# Nanobody edits against a halobacterial toxin

The target is the cytotoxic translational repressor of a toxin-antitoxin stability system from Halobacteria.

Target sequence: MGHNIELTETLVASLEQLEKQDAKRILNKLEDIEDFPEHFLDRLKNHPGYKLRVGDFRVLVDWDKGEQILYAIDVFERKKEYRELGKYREVWGSWRDD

Starting nanobody, numbered sequentially rather than by an antibody scheme: QLQLVESGGGLVQAGGSMRLSCAASGSFGFYPMGWHRQAPGKQRELVAAISVLGTDYDDSVKGRFTISRDNTKNTVYLQMNSLKVEDTAVYYCARLSYFGGRYDYWGQGTQVTVSS

This is the structural model for those sequences.
């Protein structure tokens, strides 16, 4: 059975800044990972999160395996990955509402 | 898996208003939701869609119909104003894919009949 995917407000705001076709491609790729997240997600080194590759974009994902929830946190260009990941270290998991 | 149940249809006079509801058995997630309609002898056509990227309407209903959703109730609405006889159709709720134009899940439909 599949996972639930939740989009944070930050991810939605980032999608709104992209060309519409790129935003649709990213959302379509997120559809693909619901059933087989382990096939699509790569664990990040020295970071608690995962990444989803979509062309030149990377989607930062917090994978709550216990609840089977995939939090799509933000999207950025591959070349900016290191800088953008640093922004989330101290707030990791803050999007997990109760 | 996901089940969609439409309600709110019925008979209404031209110029009137009607609100359709679509209750889902679970979360819509991030998927687009849409209303389609099918009149006798015609192909099913998209009426309105709502997603994280905004709303879209068929030209024949712009300014008269409004799609909205309530994620806390897992419900999508179609507010239909200034109804015309040509709006008579079975209205279907669907959960959409972002590409391809195919819908993954469909409701059973609710009849809307507009009399003059």
């Amino acid at each position: 059975m599949g996972h639930n995917i939740e989009l944070t407000e930050t991810l939605v705001a980032s999608l709104e800044q992209l060309e519409k076709q790129d935003a649709k491609r990213i959302l379509n790729k997120l559809e693909d990972i619901e059933d087989f997240p382990e096939h699509f997600l790569d664990r990040l080194k020295n970071h608690p999160g995962y990444k989803l590759r979509v062309g030149d974009f990377r989607v930062l994902v917090d994978w709550d395996k216990g609840e089977q929830i995939l939090y799509a946190i933000d999207v950025f260009e591959r070349k900016k990955e290191y800088r953008e990941l640093g922004k989330y270290r101290e707030v990791w998991g803050s999007w997990r509402d109760d | 898996q996901l089940q969609l149940v439409e309600s709110g249809g019925g008979l209404v006079q031209a110029g009137g208003s009607m609100r359709l509801s679509c209750a889902a058995s679970g979360s819509f997630g991030f998927y687009p939701m849409g209303w389609h309609r099918q009149a006798p002898g015609k192909q099913r056509e998209l009426v309105a869609a709502i997603s994280v990227l905004g709303t879209d309407y068929d030209d024949s209903v712009k300014g008269r119909f409004t799609i909205s959703r309530d994620n806390t109730k897992n419900t999508v609405y179609l507010q239909m104003n200034s109804l015309k006889v040509e709006d008579t159709a079975v209205y279907y709720c669907a959960r959409l894919s972002y590409f391809g134009g195919r819908y993954d899940y469909w409701g059973q439909g609710t009849q809307v009949t507009v009399s003059s």

All structures and changes in binding described here are computed predictions, not measurements.

## 1. L53→Y and F99→L

Problem: Do the binder edits L53→Y in CDR2 and F99→L in CDR3 leave binding unchanged?

Solution: No, predicted binding goes down, so the start remains the reference, the best design so far. Its L53 rests against target A23 and L27, and its F99 against target K24, R25 and N28. Tyrosine may be too bulky for the first patch, but the mutant cannot be placed reliably and either edit could be responsible.

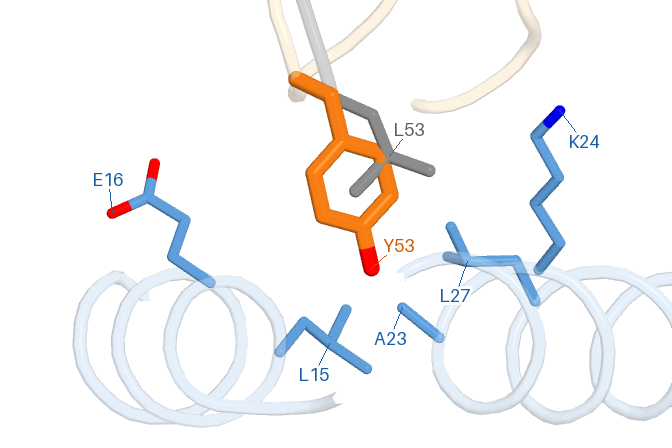
L53→Y laid onto the reference pose, with the old side chain gray, the new one orange, and target residues including A23, K24 and L27 blue. Dashes in these pictures mark polar contacts in a single prediction; the description keeps to bonds found in a majority of the models.

## 2. G29→R and Y31→L

Problem: Is pairing G29→R with Y31→L in CDR1 harmful or helpful?

Solution: Very harmful, the prediction suggests. Binder G29 only grazes target I5, whereas binder Y31 lies against target E31 and E34 and hydrogen-bonds to E34. A leucine side chain cannot make that bond, and arginine may restrict a loop that glycine leaves flexible. No dependable pose separates these explanations.

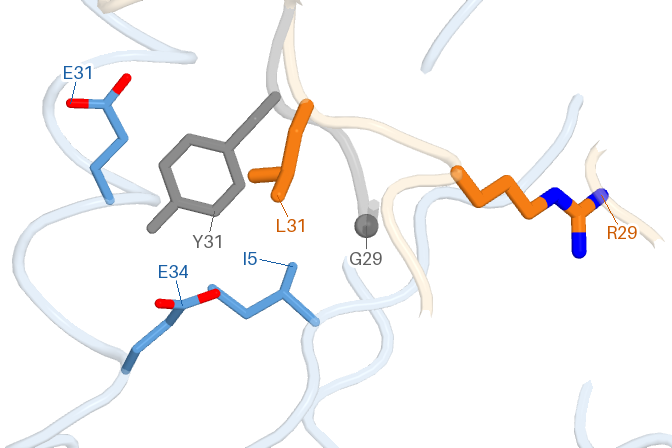
Y31→L and G29→R laid onto the reference pose, near target I5, E31 and E34.

## 3. S97→R and F99→Y

Problem: Would you expect S97→R and F99→Y in CDR3 to help this binder engage the target?

Solution: No, they are predicted to hinder engagement. Binder S97 scarcely reaches target E31, so a longer, positive side chain looks attractive, while tyrosine adds only a hydroxyl to the ring beside target K24, R25 and N28. The mutant's placement is uncertain, and the contacts do not explain the decline.

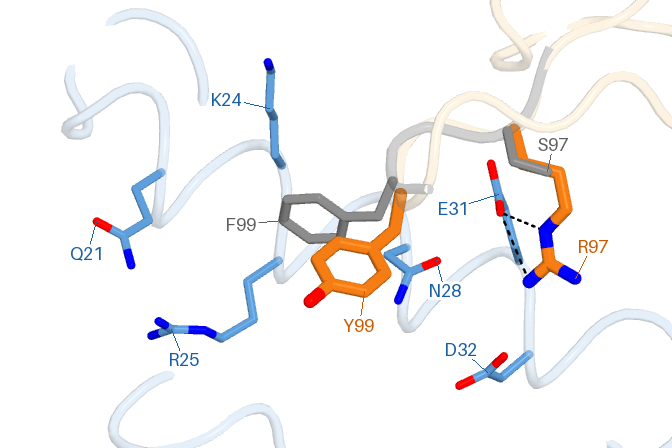
F99→Y and S97→R, with target residues including K24, R25, N28 and E31.

## 4. Y31→F and Y98→G

Problem: Is binding lost with Y31→F in CDR1 and Y98→G in CDR3?

Solution: Yes, modelled binding declines sharply, and no clear pose emerges. Phenylalanine lacks the hydroxyl with which binder Y31 bonds to target E34. Glycine removes the whole ring that binder Y98 sets against target L27 and E31. Both losses plausibly contribute.

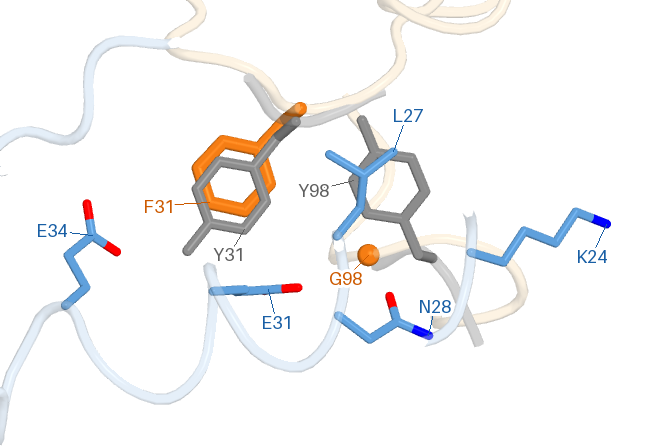
Y98→G and Y31→F, with target residues including L27, E31 and E34.

## 5. F30→Y and Y98→L

Problem: Do F30→Y in CDR1 and Y98→L leave binding unchanged?

Solution: No, computed binding goes down. Binder F30 occupies a largely hydrophobic patch formed by target I5, L7, L27, L30 and E31, and binder Y98 shares two of those partners. The edits add a polar group to one ring and remove the other. With the pose unresolved, the pair alone cannot show which matters.

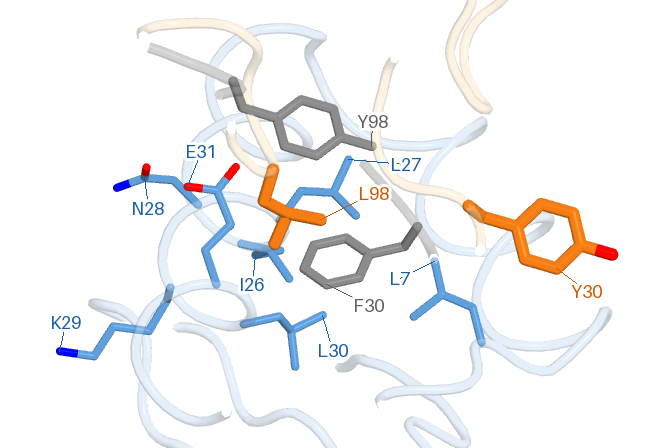
F30→Y and Y98→L laid onto the reference pose, near target L7, L27, L30 and E31.

## 6. Y98→L

Problem: Is Y98→L on its own harmful or helpful?

Solution: Strongly harmful, according to the model, which finds no reliable pose. Leucine could in principle keep the backbone hydrogen bond to target E31, so the likelier loss is the broad ring against target L27 and E31. This edit fares worse alone than in mutant 5, hinting that F30→Y softens the damage there.

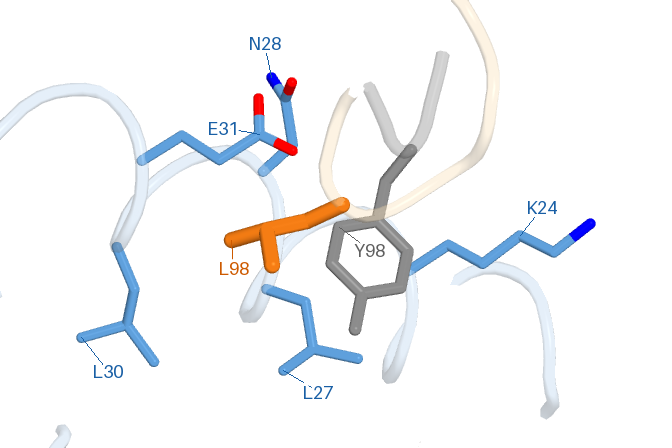
Y98→L laid onto the reference pose, near target L27, N28 and E31.

## 7. S97→D and Y98→W

Problem: Would you expect S97→D and Y98→W to help the binder engage?

Solution: No, they are expected to hinder it greatly. Aspartate brings a negative charge near the acidic target E31, and tryptophan may be too large for the space tyrosine fills beside target L27. Both are inferences from the reference, since the mutant has no trustworthy placement.

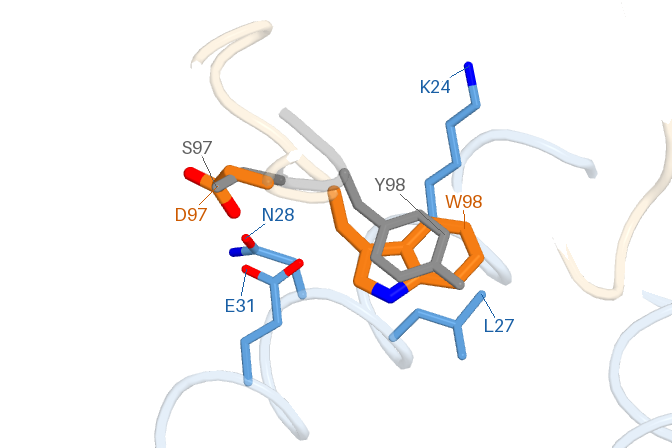
Y98→W and S97→D laid onto the reference pose, near target K24, L27, N28 and E31.

## 8. Y98→F and F99→S

Problem: Is binding lost with Y98→F and F99→S?

Solution: No, predicted binding is gained, and this mutant becomes the reference. The binder shifts, so that F98 meets target I5, L7 and L27 while keeping the backbone bond to target E31. Position 99 gives up target K24, R25 and N28, and its serine bonds to E31 through both backbone and side chain.

Meanwhile, binder F30 leaves target I5, L27 and L30 for E9 and V12, and binder Y31 bonds to the backbone of target I5. A ring without a hydroxyl probably suits the hydrophobic patch, while serine offers the glutamate a compact hydrogen-bond donor. This mutant alone cannot divide the credit.

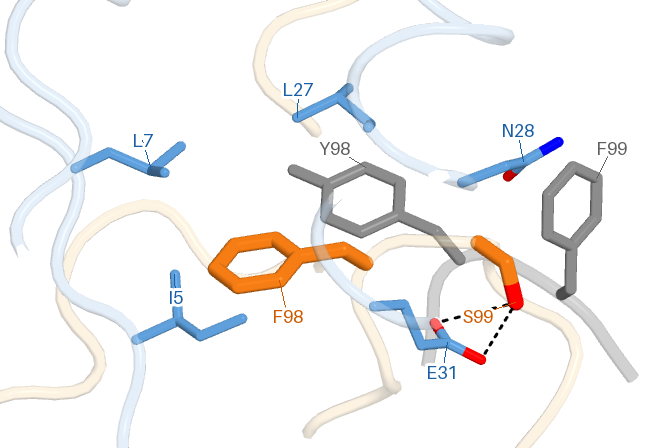
Y98→F and F99→S, with the old binder laid onto the new pose, near target I5, L7, L27 and E31.

## 9. S99→Y

Problem: Does S99→Y leave binding unchanged?

Solution: No, modelled binding falls far below the new reference, and the pose becomes uncertain. Serine holds its hydroxyl close to the backbone, letting both reach target E31. Tyrosine carries its hydroxyl at the far end of a rigid ring, which probably cannot reproduce that geometry.

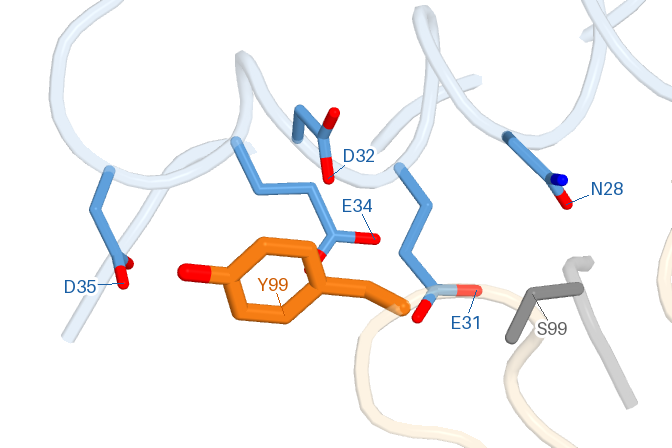
S99→Y laid onto the reference pose, near target N28, E31 and D32.

## 10. Y31→I and R102→H

Problem: Is combining Y31→I with R102→H in CDR3 harmful or helpful?

Solution: Severely harmful, by the computation. Isoleucine cannot replace the hydrogen bond from binder Y31 to the backbone of target I5. Histidine, shorter and mostly uncharged, is a poor substitute in the salt bridge from binder R102 to target E34. No firm pose emerges, and either loss could dominate.

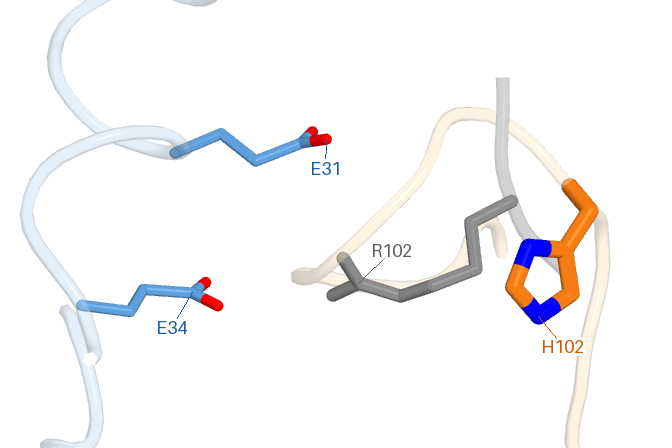
R102→H laid onto the reference pose, near target E31 and E34.

## 11. S97→R

Problem: Would you expect S97→R alone to help engagement?

Solution: No, the model says it should hinder engagement. Arginine does replace serine's hydrogen bond to target E31 with a salt bridge, but the binder moves. Its F30 returns from target E9 and V12 to I5, L27 and E31, and its Y31 loses the bond to target I5. The new charge pair apparently does not repay that rearrangement.

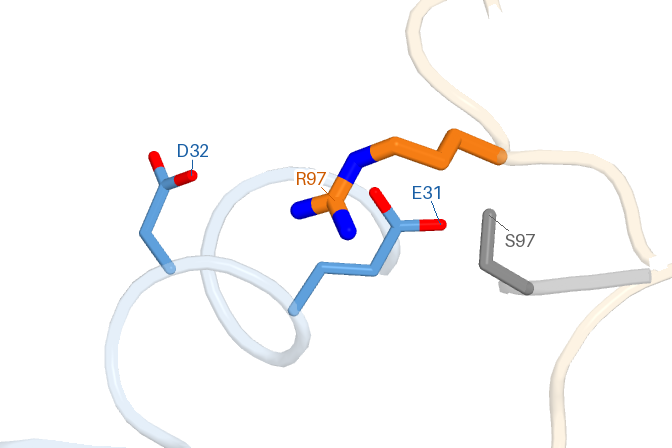
S97→R, with target E31 and D32.

## 12. S97→N

Problem: Is binding lost with S97→N?

Solution: Yes, predicted binding declines steeply, leaving no convincing pose. Asparagine can donate hydrogen bonds, as serine does to target E31, but it is larger and presents its donor differently. Together with the arginine result, this suggests that size matters here as well as polarity.

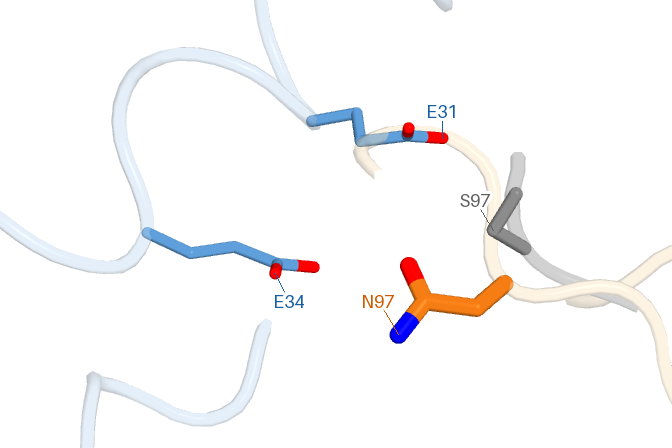
S97→N laid onto the reference pose, near target E31 and E34.

## 13. F30→M

Problem: Does F30→M leave binding unchanged?

Solution: No, computed binding goes down a long way. In the reference, binder F30 lies against target L7, E9 and V12. Methionine is also hydrophobic, but its flexible chain may cover that surface less well than a flat ring. Its own contacts cannot be assigned with confidence.

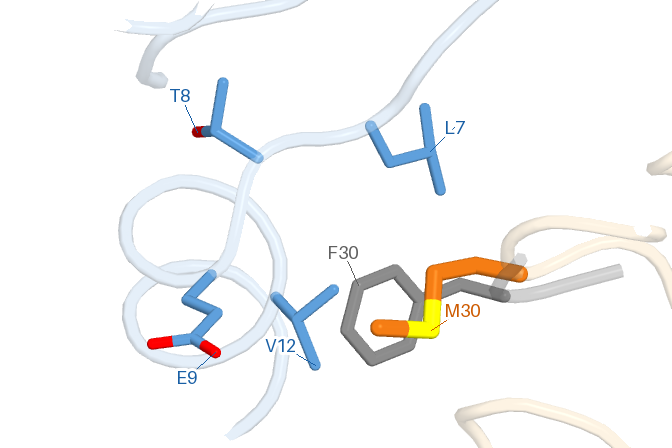
F30→M, with target L7, T8, E9 and V12.

## 14. Y103→V

Problem: Is Y103→V in CDR3 harmful or helpful?

Solution: Helpful, going by the prediction, so V103 joins the reference. Neither side chain touches the target consistently, and binder V52 actually loses its contact with target L27. The contacts do not explain the gain, though an indirect effect on loop shape is possible.

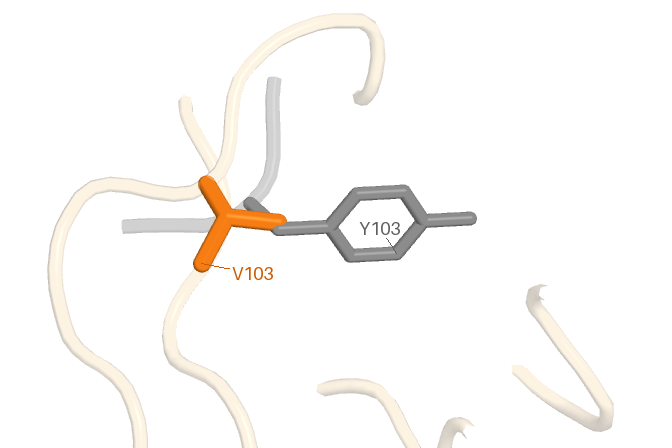
Y103→V, with no target residue close enough to draw.

## 15. F30→M and L53→Y

Problem: Would you expect F30→M and L53→Y to help the binder engage?

Solution: No, they are predicted to hinder it badly, and the pose is unsettled. Binder L53 nestles against target K24 and L27, with a backbone hydrogen bond to target K20. Tyrosine may crowd this helix, but F30→M is already very costly alone in mutant 13 and could account for the drop.

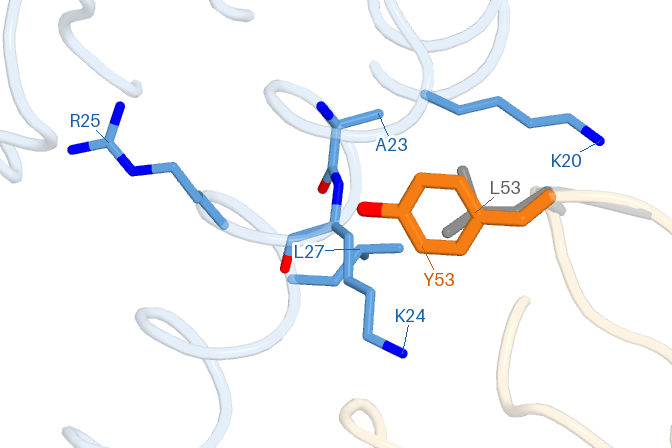
L53→Y laid onto the reference pose, near target K20, A23, K24 and L27.

## 16. G100→Y

Problem: Is binding lost with G100→Y in CDR3?

Solution: No, modelled binding is gained, and Y100 is carried forward. Glycine only brushes target E31, and tyrosine finds no steady partner, while binder R102 loses a salt bridge to E31. These contacts leave the improvement unexplained. Replacing glycine might stiffen the loop, but that is conjecture.

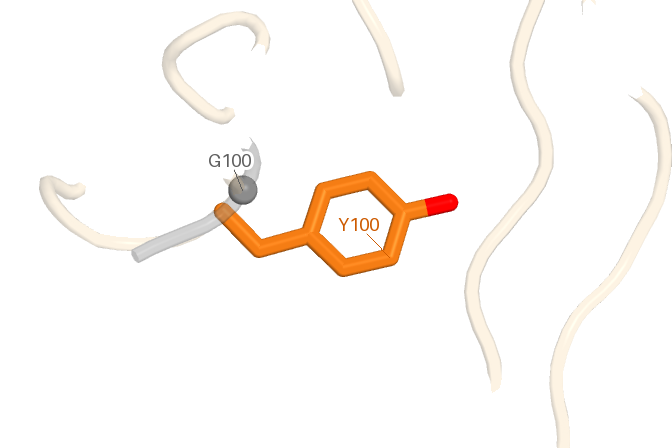
G100→Y, with no target residue near enough to show.

## 17. F98→Y

Problem: Does F98→Y leave binding unchanged?

Solution: No, predicted binding drops sharply. The ring keeps target L27 but trades I5 and L7 for N28, although the backbone bond to target E31 survives. Binder F30 slides back to target I5, L27 and L30, and binder Y31 loses its bond to I5. One hydroxyl thus undoes much of the shift in mutant 8, probably because it is costly to bury among hydrophobic side chains.

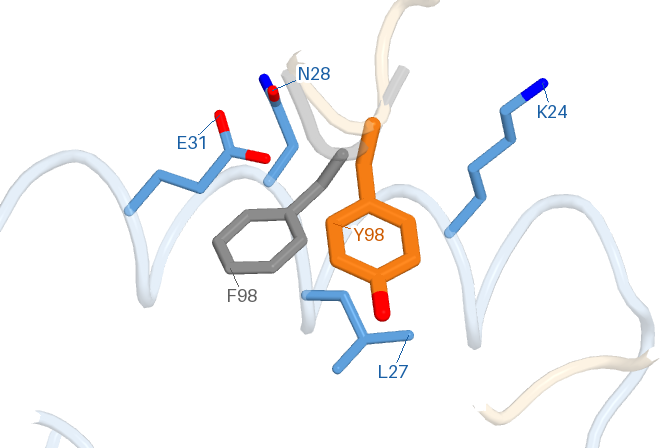
F98→Y, with the old binder laid onto the new pose, near target L27, N28 and E31.

## 18. L53→R

Problem: Is L53→R harmful or helpful?

Solution: Very harmful, the model indicates. Arginine abandons leucine's contacts with target K20, A23, K24 and L27 for a salt bridge with target E31. The pose shifts, and although some new packing appears, binder S97, F98 and S99 each lose a hydrogen bond to E31. Arginine seems to compete with the binder's own CDR3 for that glutamate.

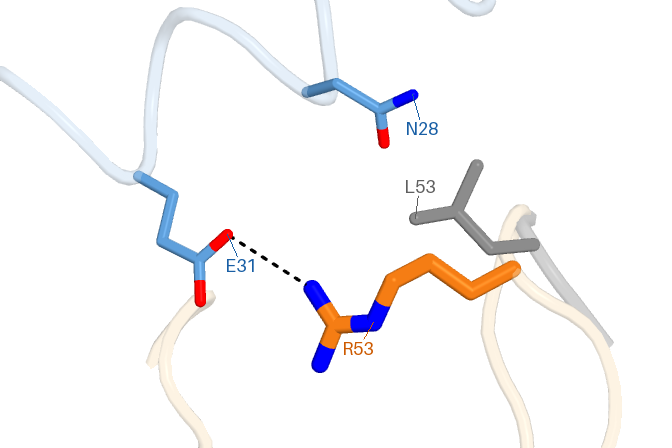
L53→R, with the old binder laid onto the new pose, near target N28 and E31.

## What this target wants

The best design is mutant 16, which carries Y98→F, F99→S, G100→Y and Y103→V. It is predicted to bind far better than the start, with a confidently modelled interface.

Final sequence: QLQLVESGGGLVQAGGSMRLSCAASGSFGFYPMGWHRQAPGKQRELVAAISVLGTDYDDSVKGRFTISRDNTKNTVYLQMNSLKVEDTAVYYCARLSFSYGRVDYWGQGTQVTVSS

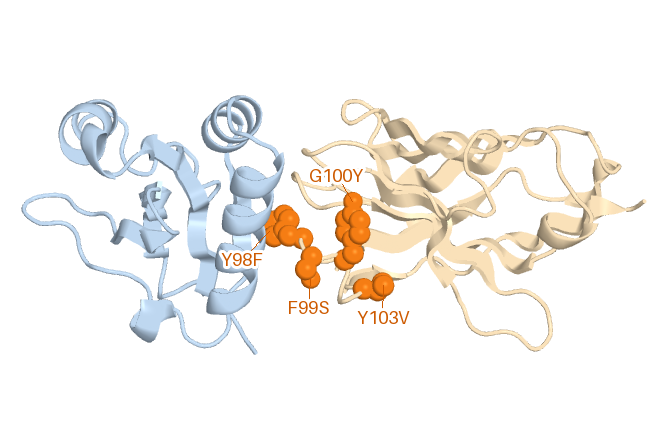
The whole final complex, with the target pale blue, the binder pale orange, and side chains that differ from the start as orange spheres.

The predictions favor three hydrophobic anchors on the binder: phenylalanine at 98 against target I5, L7 and L27, a ring at 30 against target L7, E9 and V12, and leucine at 53 against target A23, K24 and L27. Binder V52 adds a contact with target V12.

They also favor small hydrogen-bond donors at binder positions 97 and 99, which hold target E31 together with the CDR3 backbone. Binder Y31 bonds to the backbone of target I5, and binder R102 pairs with target E34, though neither is tested alone. Y100 and V103 are preferred without steady target contact.

The predictions argue against a hydroxyl on the ring at 98, larger side chains at 97 or 99, and methionine at 30. They also disfavor arginine at 53 or 97, where a new salt bridge to target E31 comes at the cost of several existing contacts.